Design review: a nanobody against the aldoketomutase of Pseudomonadota

Target, aldoketomutase from Pseudomonadota: MKAIPQACLSGAHLVYSMLRVSDLEQSLDFYCGKLGMTLLRREEYPTGAFTLAFVGYGPSPASTIELTHNWDGRKYQHGTGFGHLAIGVDDLKASCDALAAVGVRILRAPGPMLHLAEESERHEHIAFIADPDGYRVELVQNR
Starting nanobody: QVQLVESGGGLVQPGRSLRLSCAASGYTISKSMSAWYRQAPGKQRELVASIFLAGITNYADSVKGRFTISRDNGKNTVYLQMNSLKPEDTAVYYCNVYSGRYWGQGTQVTVSS

Modelled complex:
């Protein structure tokens, strides 16, 4: 009996998604202060003139966000192809109310998605907020 | 360069209070996140309290309602007020400023009868 082919990757898991940010301290205030993430580590790279910060939920999250700050003050265009990151929350309405109270911009009010998946009986409930650089962050109601 | 001077640790009886101070020089603490961590013997270092750029604060569950982080921008100092101390609060406490970049040397807090 021939062996079943092995996948090209063994033990793979998604480690992080990276965002380039214009002001690291404002981004940390947003993701850690307002969204409640933990700053897991911070790394200075003087030869490359950049700083990395890694944030996520809890002390050992399965996935994190890498916040990359280039020291030269460059500006970024987000393009049309990148979508957004998504965060699950237990109470979407209360979360949006609390975030608005601390000055977070709500791009799309909490409520059901317009479209329904063919396999689903219920619409997902979502909202969108903006981070300090204008990156969209989706909030999704946990089941 | 950046220097942190921690003070306020010591030996106290359960139920008493201590106030830790972390005075910074070479860096303006109001420009970033500041935090207190602690490490008990044989345990990993844990986050105790954070204060963010906009003044939002966050606390470990084990200290909520008993500990208060604050800062005095005029003195460039971050504080940890520790009330109703318990033996399980015994640890070396570390100040952290510049959103994770600079660490103090640590100050011992011992809560014992």
């Amino acid at each position: 009996m021939k062996a079943i082919p092995q996948a090209c990757l063994s033990g793979a898991h998604l480690v992080y998604s990276m965002l380039r940010v214009s002001d690291l301290e404002q981004s940390l205030d947003f993701y850690c202060g307002k969204l409640g993430m933990t700053l897991l580590r911070r790394e200075e790279y003087p030869t490359g003139a950049f700083t990395l910060a890694f944030v996520g939920y809890g002390p050992s999250p399965a996935s994190t966000i890498e916040l990359t700050h280039n020291w030269d003050g460059r500006k970024y265009q987000h393009g049309t192809g990148f979508g957004h990151l998504a965060i699950g929350v237990d109470d979407l309405k209360a979360s949006c109310d609390a975030l608005a109270a601390v000055g977070v911009r709500i791009l799309r009010a909490p409520g059901p998605m317009l479209h329904l998946a063919e396999e689903s009986e219920r619409h997902e409930h979502i909202a969108f907020i903006a981070d300090p650089d204008g990156y969209r962050v989706e909030l999704v109601q946990n089941r | 360069q950046v220097q942190l001077v921690e003070s306020g640790g010591g030996l106290v009886q359960p139920g008493r209070s201590l106030r830790l101070s972390c005075a910074a020089s070479g860096y303006t603490i109001s420009k970033s996140m500041s935090a207190w961590y602690r490490q008990a013997p044989g345990k990993q270092r844990e986050l105790v309290a954070s204060i963010f750029l906009a003044g939002i604060t966050n606390y470990a569950d084990s200290v909520k309602g008993r500990f208060t982080i604050s800062r005095d921008n005029g003195k460039n100092t971050v504080y940890l007020q520790m009330n109703s101390l318990k033996p399980e609060d015994t640890a070396v406490y570390y100040c952290n400023v510049y959103s994770g970049r600079y660490w103090g040397q640590g100050t011992q807090v011992t809560v014992s009868s």

Aldoketomutase, also known as glyoxalase I, helps cells dispose of toxic methylglyoxal. The site studied here combined two surfaces of the enzyme. One was helical and contained E25, Q26, L28, D29, C32, G33, K34 and V102. The other was made of strands and contained L39, L40, R41, R42 and E44. It was a mixed surface, with acids at E25, D29 and E44, bases at K34, R41 and R42, and greasy patches between them.

All three binding loops of the nanobody took part, and its residues are numbered sequentially along the chain shown. In the first loop, S32 lay against the target's E25 and M33 against L39. In the second, F52, L53, A54 and I56 covered the helical surface. In the third, Y98, S99 and R101 reached R42, E25 and E44. Structures and outcomes alike were inferred from a structure prediction model's view of the interface, and nothing was measured. Each variant was compared with the reference, meaning the best design so far.

The first variant carried the mutation L53I, in the second loop. L53 packed against the target's E25 and D29, and its backbone hydrogen-bonded to D29. Swapped into the reference, the L53I change was predicted to boost binding to the target. I53 kept all of those contacts, so they do not explain the gain; a slightly better fit of the branched side chain is a possible reason. I53 was carried forward.

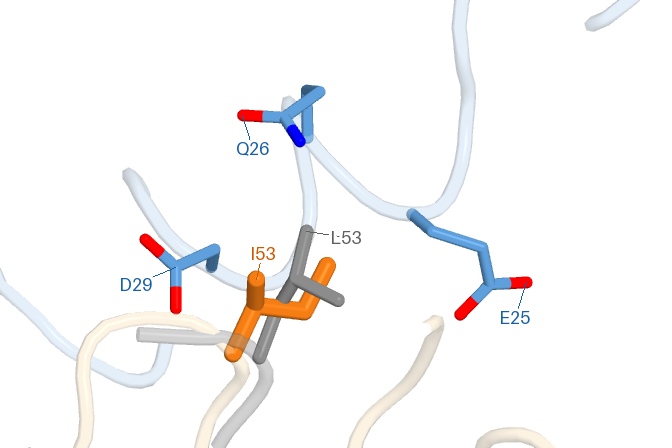
Close-up of L53I, with the old side chain in gray, the new one in orange and target residues E25, Q26 and D29 in blue. Here and below, any dashes link polar atoms that lie close in one sampled model; the description keeps to bonds found in a majority of the models.

The next mutation was F52V, one position earlier in the same loop. F52 laid its aromatic ring against D29, C32 and G33 of the target. The predicted effect of F52V was strongly unfavorable for binding, and F52 stayed. The model offered no trustworthy placement for V52, so its contacts are unknown. Valine is much smaller and has no ring, which probably left this patch poorly covered.

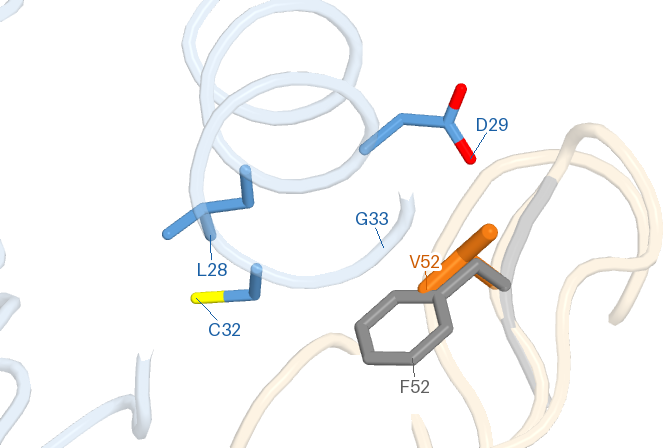
F52V laid onto the earlier design's pose, with target residues L28, D29, C32 and G33.

A54D came next. A54 is a small residue whose backbone hydrogen-bonded to the target's D29. Against the target, the A54D form was predicted to perform far worse than the reference, which was left unchanged. No reliable contacts could be read for D54. The likely problem is a larger, charged side chain where a small, neutral one had sat close to the helix.

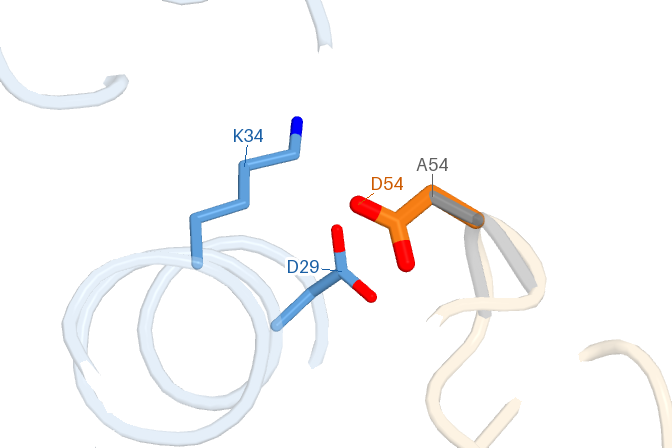
A54D laid onto the earlier design's pose, with target residues D29 and K34.

The following variant tested S99A in the third loop. S99 made two kinds of contact: a hydrogen bond to the target's E25, and a backbone hydrogen bond to R42. Swapped into the reference, the S99A change was predicted to impair binding severely, so S99 was kept. The model did not settle on a dependable pose for A99. Alanine has no hydroxyl, so losing the bond to E25 is the probable cause.

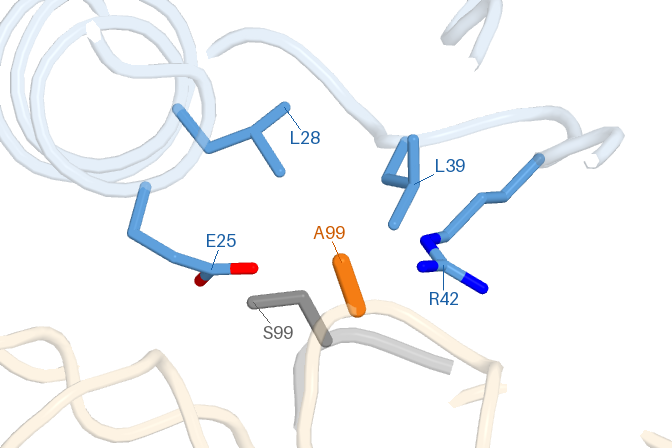
Close-up of S99A, with target residues E25, L28, L39 and R42.

I56E returned to the second loop. I56 packed against G33, K34 and V102 of the target, a largely nonpolar contact. The predicted effect of I56E was strongly unfavorable for binding, and I56 remained in the reference. Where E56 would sit was left unresolved. A charged side chain probably suits this greasy contact badly, even with the basic K34 nearby.

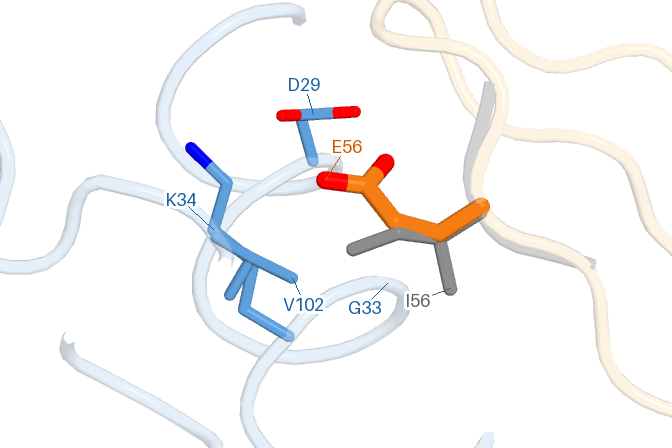
I56E laid onto the earlier design's pose, with target residues D29, G33, K34 and V102.

The next mutation, R101E, reversed a charge near the end of the third loop. R101 lay against the target's E44, with which it had formed a salt bridge in the starting design. Against the target, the R101E form was predicted to perform far worse than the reference, and R101 was retained. There was no dependable placement from which to read new contacts. Repulsion between two negative charges, E101 and the target's E44, is the likely reason.

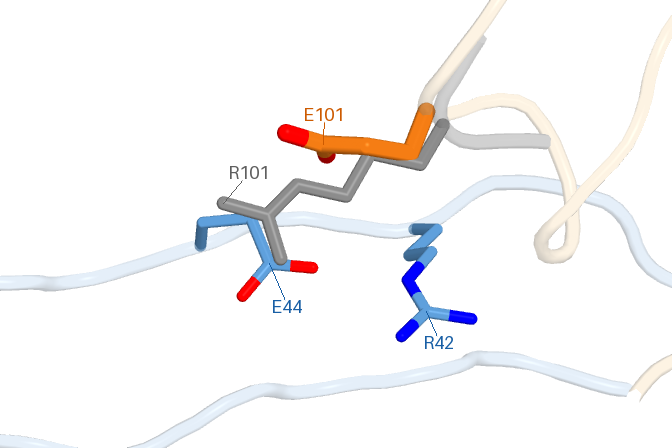
R101E laid onto the earlier design's pose, with target residues R42 and E44.

S32N was the first change to the first loop. S32 is a small polar residue that packed against the target's E25. Swapped into the reference, the S32N change was predicted to impair binding severely, and S32 stayed. The model gave no clear picture of N32 at the interface. Asparagine is also polar, so its greater size is the more likely difficulty.

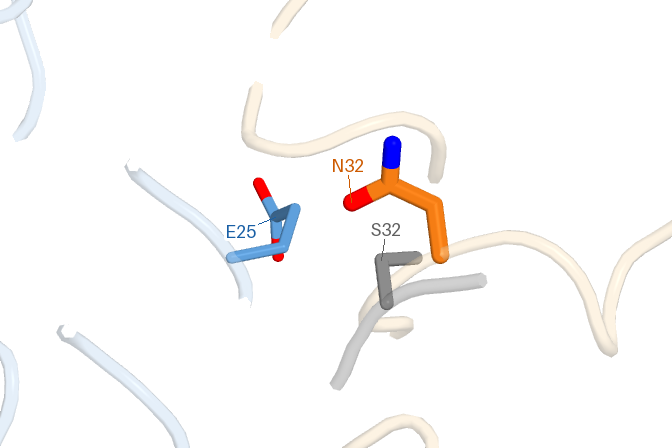
Close-up of S32N, with target residue E25.

The next variant, I53Y, revisited position 53. I53 packed against the target's E25 and D29 and made its backbone hydrogen bond to D29. The predicted effect of I53Y was unfavorable for binding, though less drastically so than for the variants just before it, and I53 was kept. The new contacts could not be assigned with confidence. The larger aromatic side chain probably fitted less well than a compact aliphatic one.

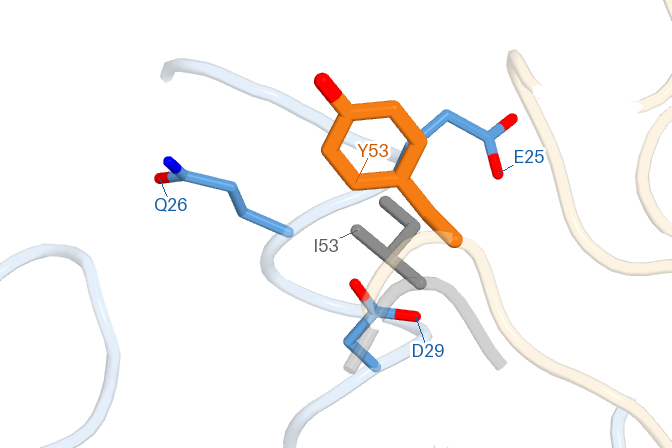
Close-up of I53Y, with target residues E25, Q26 and D29.

R101K then exchanged one basic residue for another at the position that faced the target's E44. Against the target, the R101K form was predicted to perform on a par with the reference, and R101 was retained. K101 still packed against E44 and was modelled in a salt bridge with it. The shared positive charge plausibly explains why the two were hard to separate.

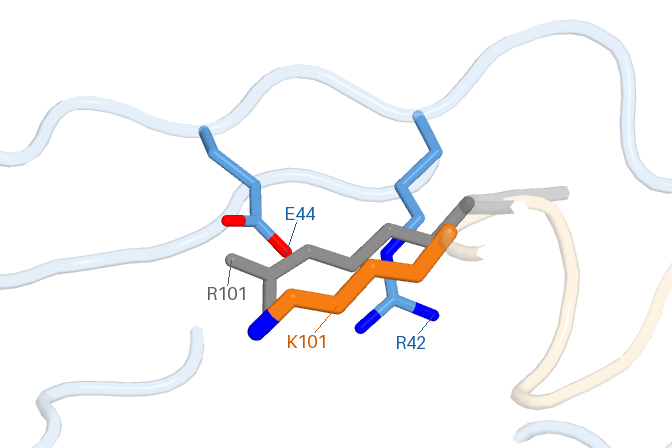
Close-up of R101K, with target residues R42 and E44.

S99G went back to the serine that hydrogen-bonded to the target's E25 and, through its backbone, to R42. Swapped into the reference, the S99G change was predicted to impair binding severely, and S99 stayed. G99 had no trustworthy modelled position. Like alanine, glycine lacks the hydroxyl, which strengthens the inference that the bond to E25 matters.

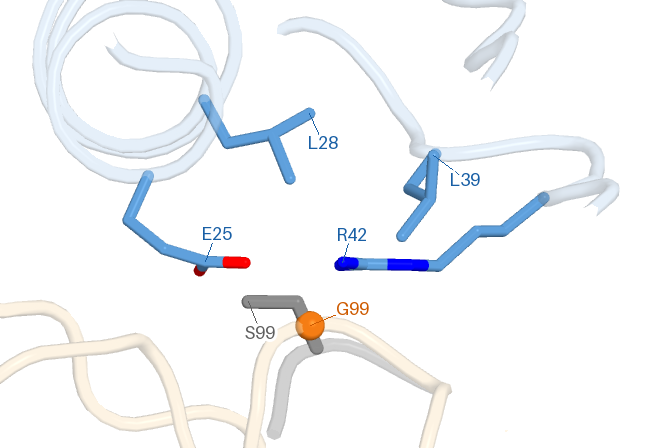
Close-up of S99G, with target residues E25, L28, L39 and R42.

Y98K changed the residue just before that serine. Y98 had one listed contact, a backbone hydrogen bond to the target's R42. The predicted effect of Y98K was favorable for binding, and K98 joined I53 in the reference. The backbone bond survived, but the new lysine sat near R42, a like charge that would not be expected to help. Elsewhere, I53 gained packing against Q26 while M33 lost its contact with L39. These contacts do not account for the gain; a general attraction between lysine and the site's acidic residues is only a possibility.

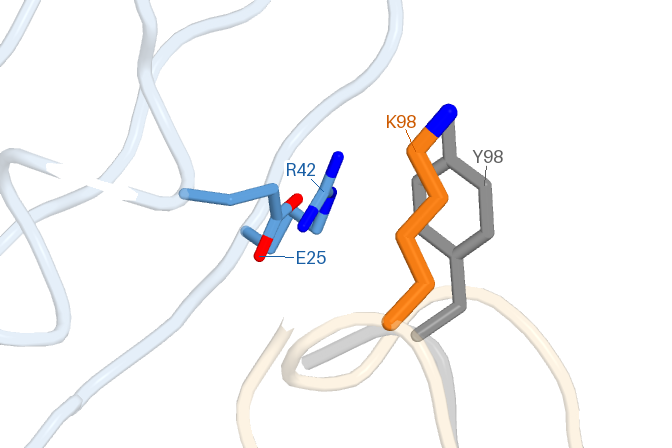
Close-up of Y98K, with target residues E25 and R42.

With K98 in place, R101K was tested again. In this reference R101 packed against both R42 and E44 of the target and formed a salt bridge with E44. Against the target, the R101K form was once more predicted to perform on a par with the reference, so R101 remained. K101 reproduced the packing and the salt bridge, consistent with positive charge being the feature that counts.

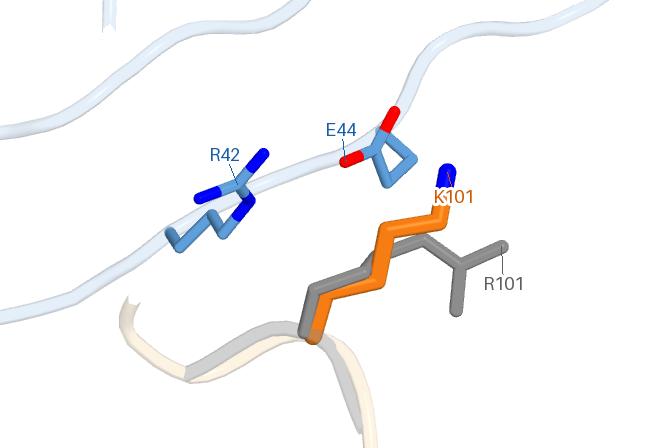
Close-up of R101K in the later reference, with target residues R42 and E44.

G100Q filled the position between S99 and R101. G100 has no side chain and came only marginally near the target's R42. Swapped into the reference, the G100Q change was predicted to boost binding to the target, and Q100 was carried forward with I53 and K98. The Q100 side chain hydrogen-bonded to the backbone of L39 and packed against that residue, while M33 regained its own packing there. A longer polar side chain probably put a nearly idle position to use.

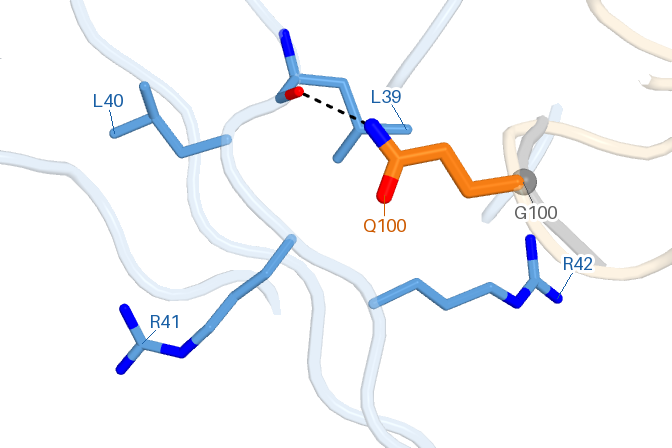
Close-up of G100Q, with target residues L39, L40, R41 and R42.

S32F tried a large aromatic residue at the serine that packed against the target's E25. The predicted effect of S32F was strongly unfavorable for binding, and S32 was kept. F32 could not be placed reliably. As with asparagine, the added size is the likeliest problem, and phenylalanine also gives up serine's polarity.

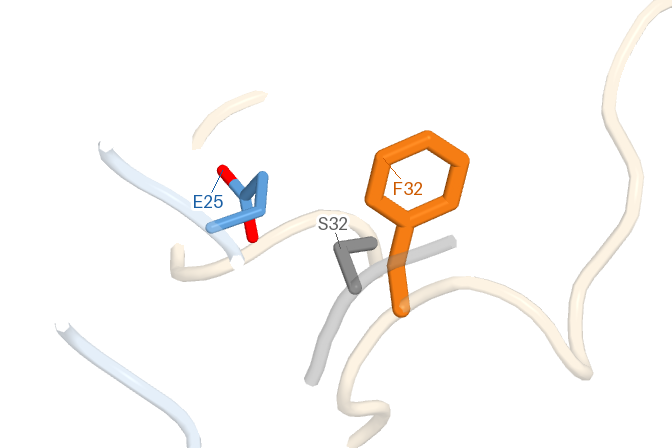
Close-up of S32F, with target residue E25.

A54K put a basic residue at the small position whose backbone hydrogen-bonded to the target's D29. Against the target, the A54K form was predicted to perform far worse than the reference, which kept A54. K54 hardly met D29, and no hydrogen bond was listed. Since the acidic and basic replacements both fared badly, the sign of the charge is probably not the issue; a long or charged side chain seems unwelcome here.

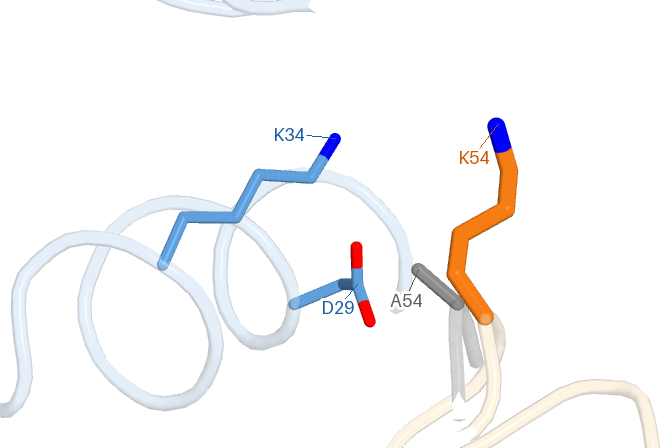
Close-up of A54K, with target residues D29 and K34.

The best design overall therefore carried L53I, Y98K and G100Q, and was predicted to bind far better than the starting nanobody, with moderate confidence in its modelled interface.
Final nanobody: QVQLVESGGGLVQPGRSLRLSCAASGYTISKSMSAWYRQAPGKQRELVASIFIAGITNYADSVKGRFTISRDNGKNTVYLQMNSLKPEDTAVYYCNVKSQRYWGQGTQVTVSS

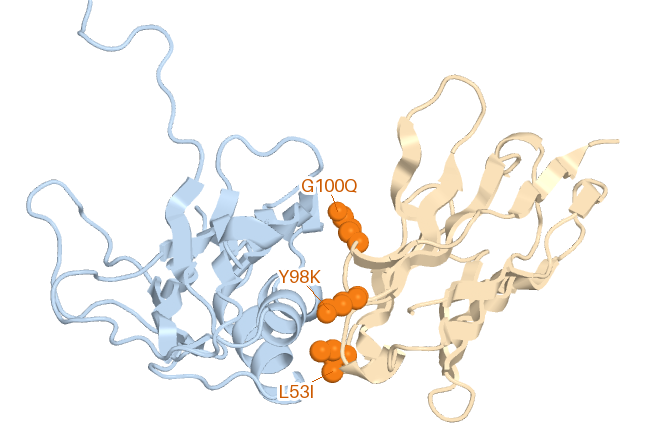
The whole final complex, with the target in pale blue, the binder in pale orange and the side chains that differ from the start as orange spheres.

For the next binder to this site, the predictions favor covering the helical surface with the second loop. Position 52 wants a large aromatic side chain against D29, C32 and G33, since valine fell far short. Position 53 suits a compact aliphatic residue, with isoleucine ahead of leucine and tyrosine behind isoleucine. Position 54 should stay small and uncharged beside D29, and position 56 should stay greasy against G33, K34 and V102, where glutamate failed.

In the third loop, the serine at 99 appears hard to replace, because both variants without its hydroxyl did badly. Position 101 needs a positive charge facing E44; arginine and lysine were equivalent, and glutamate should be avoided. Glutamine at 100 is favored for its reach to L39. Lysine at 98 is favored over tyrosine, but the reason remains uncertain, especially with R42 so close. In the first loop, position 32 should stay small and polar beside E25. M33 also packed against L39 in the final model, but no replacement was tried, so its importance is untested.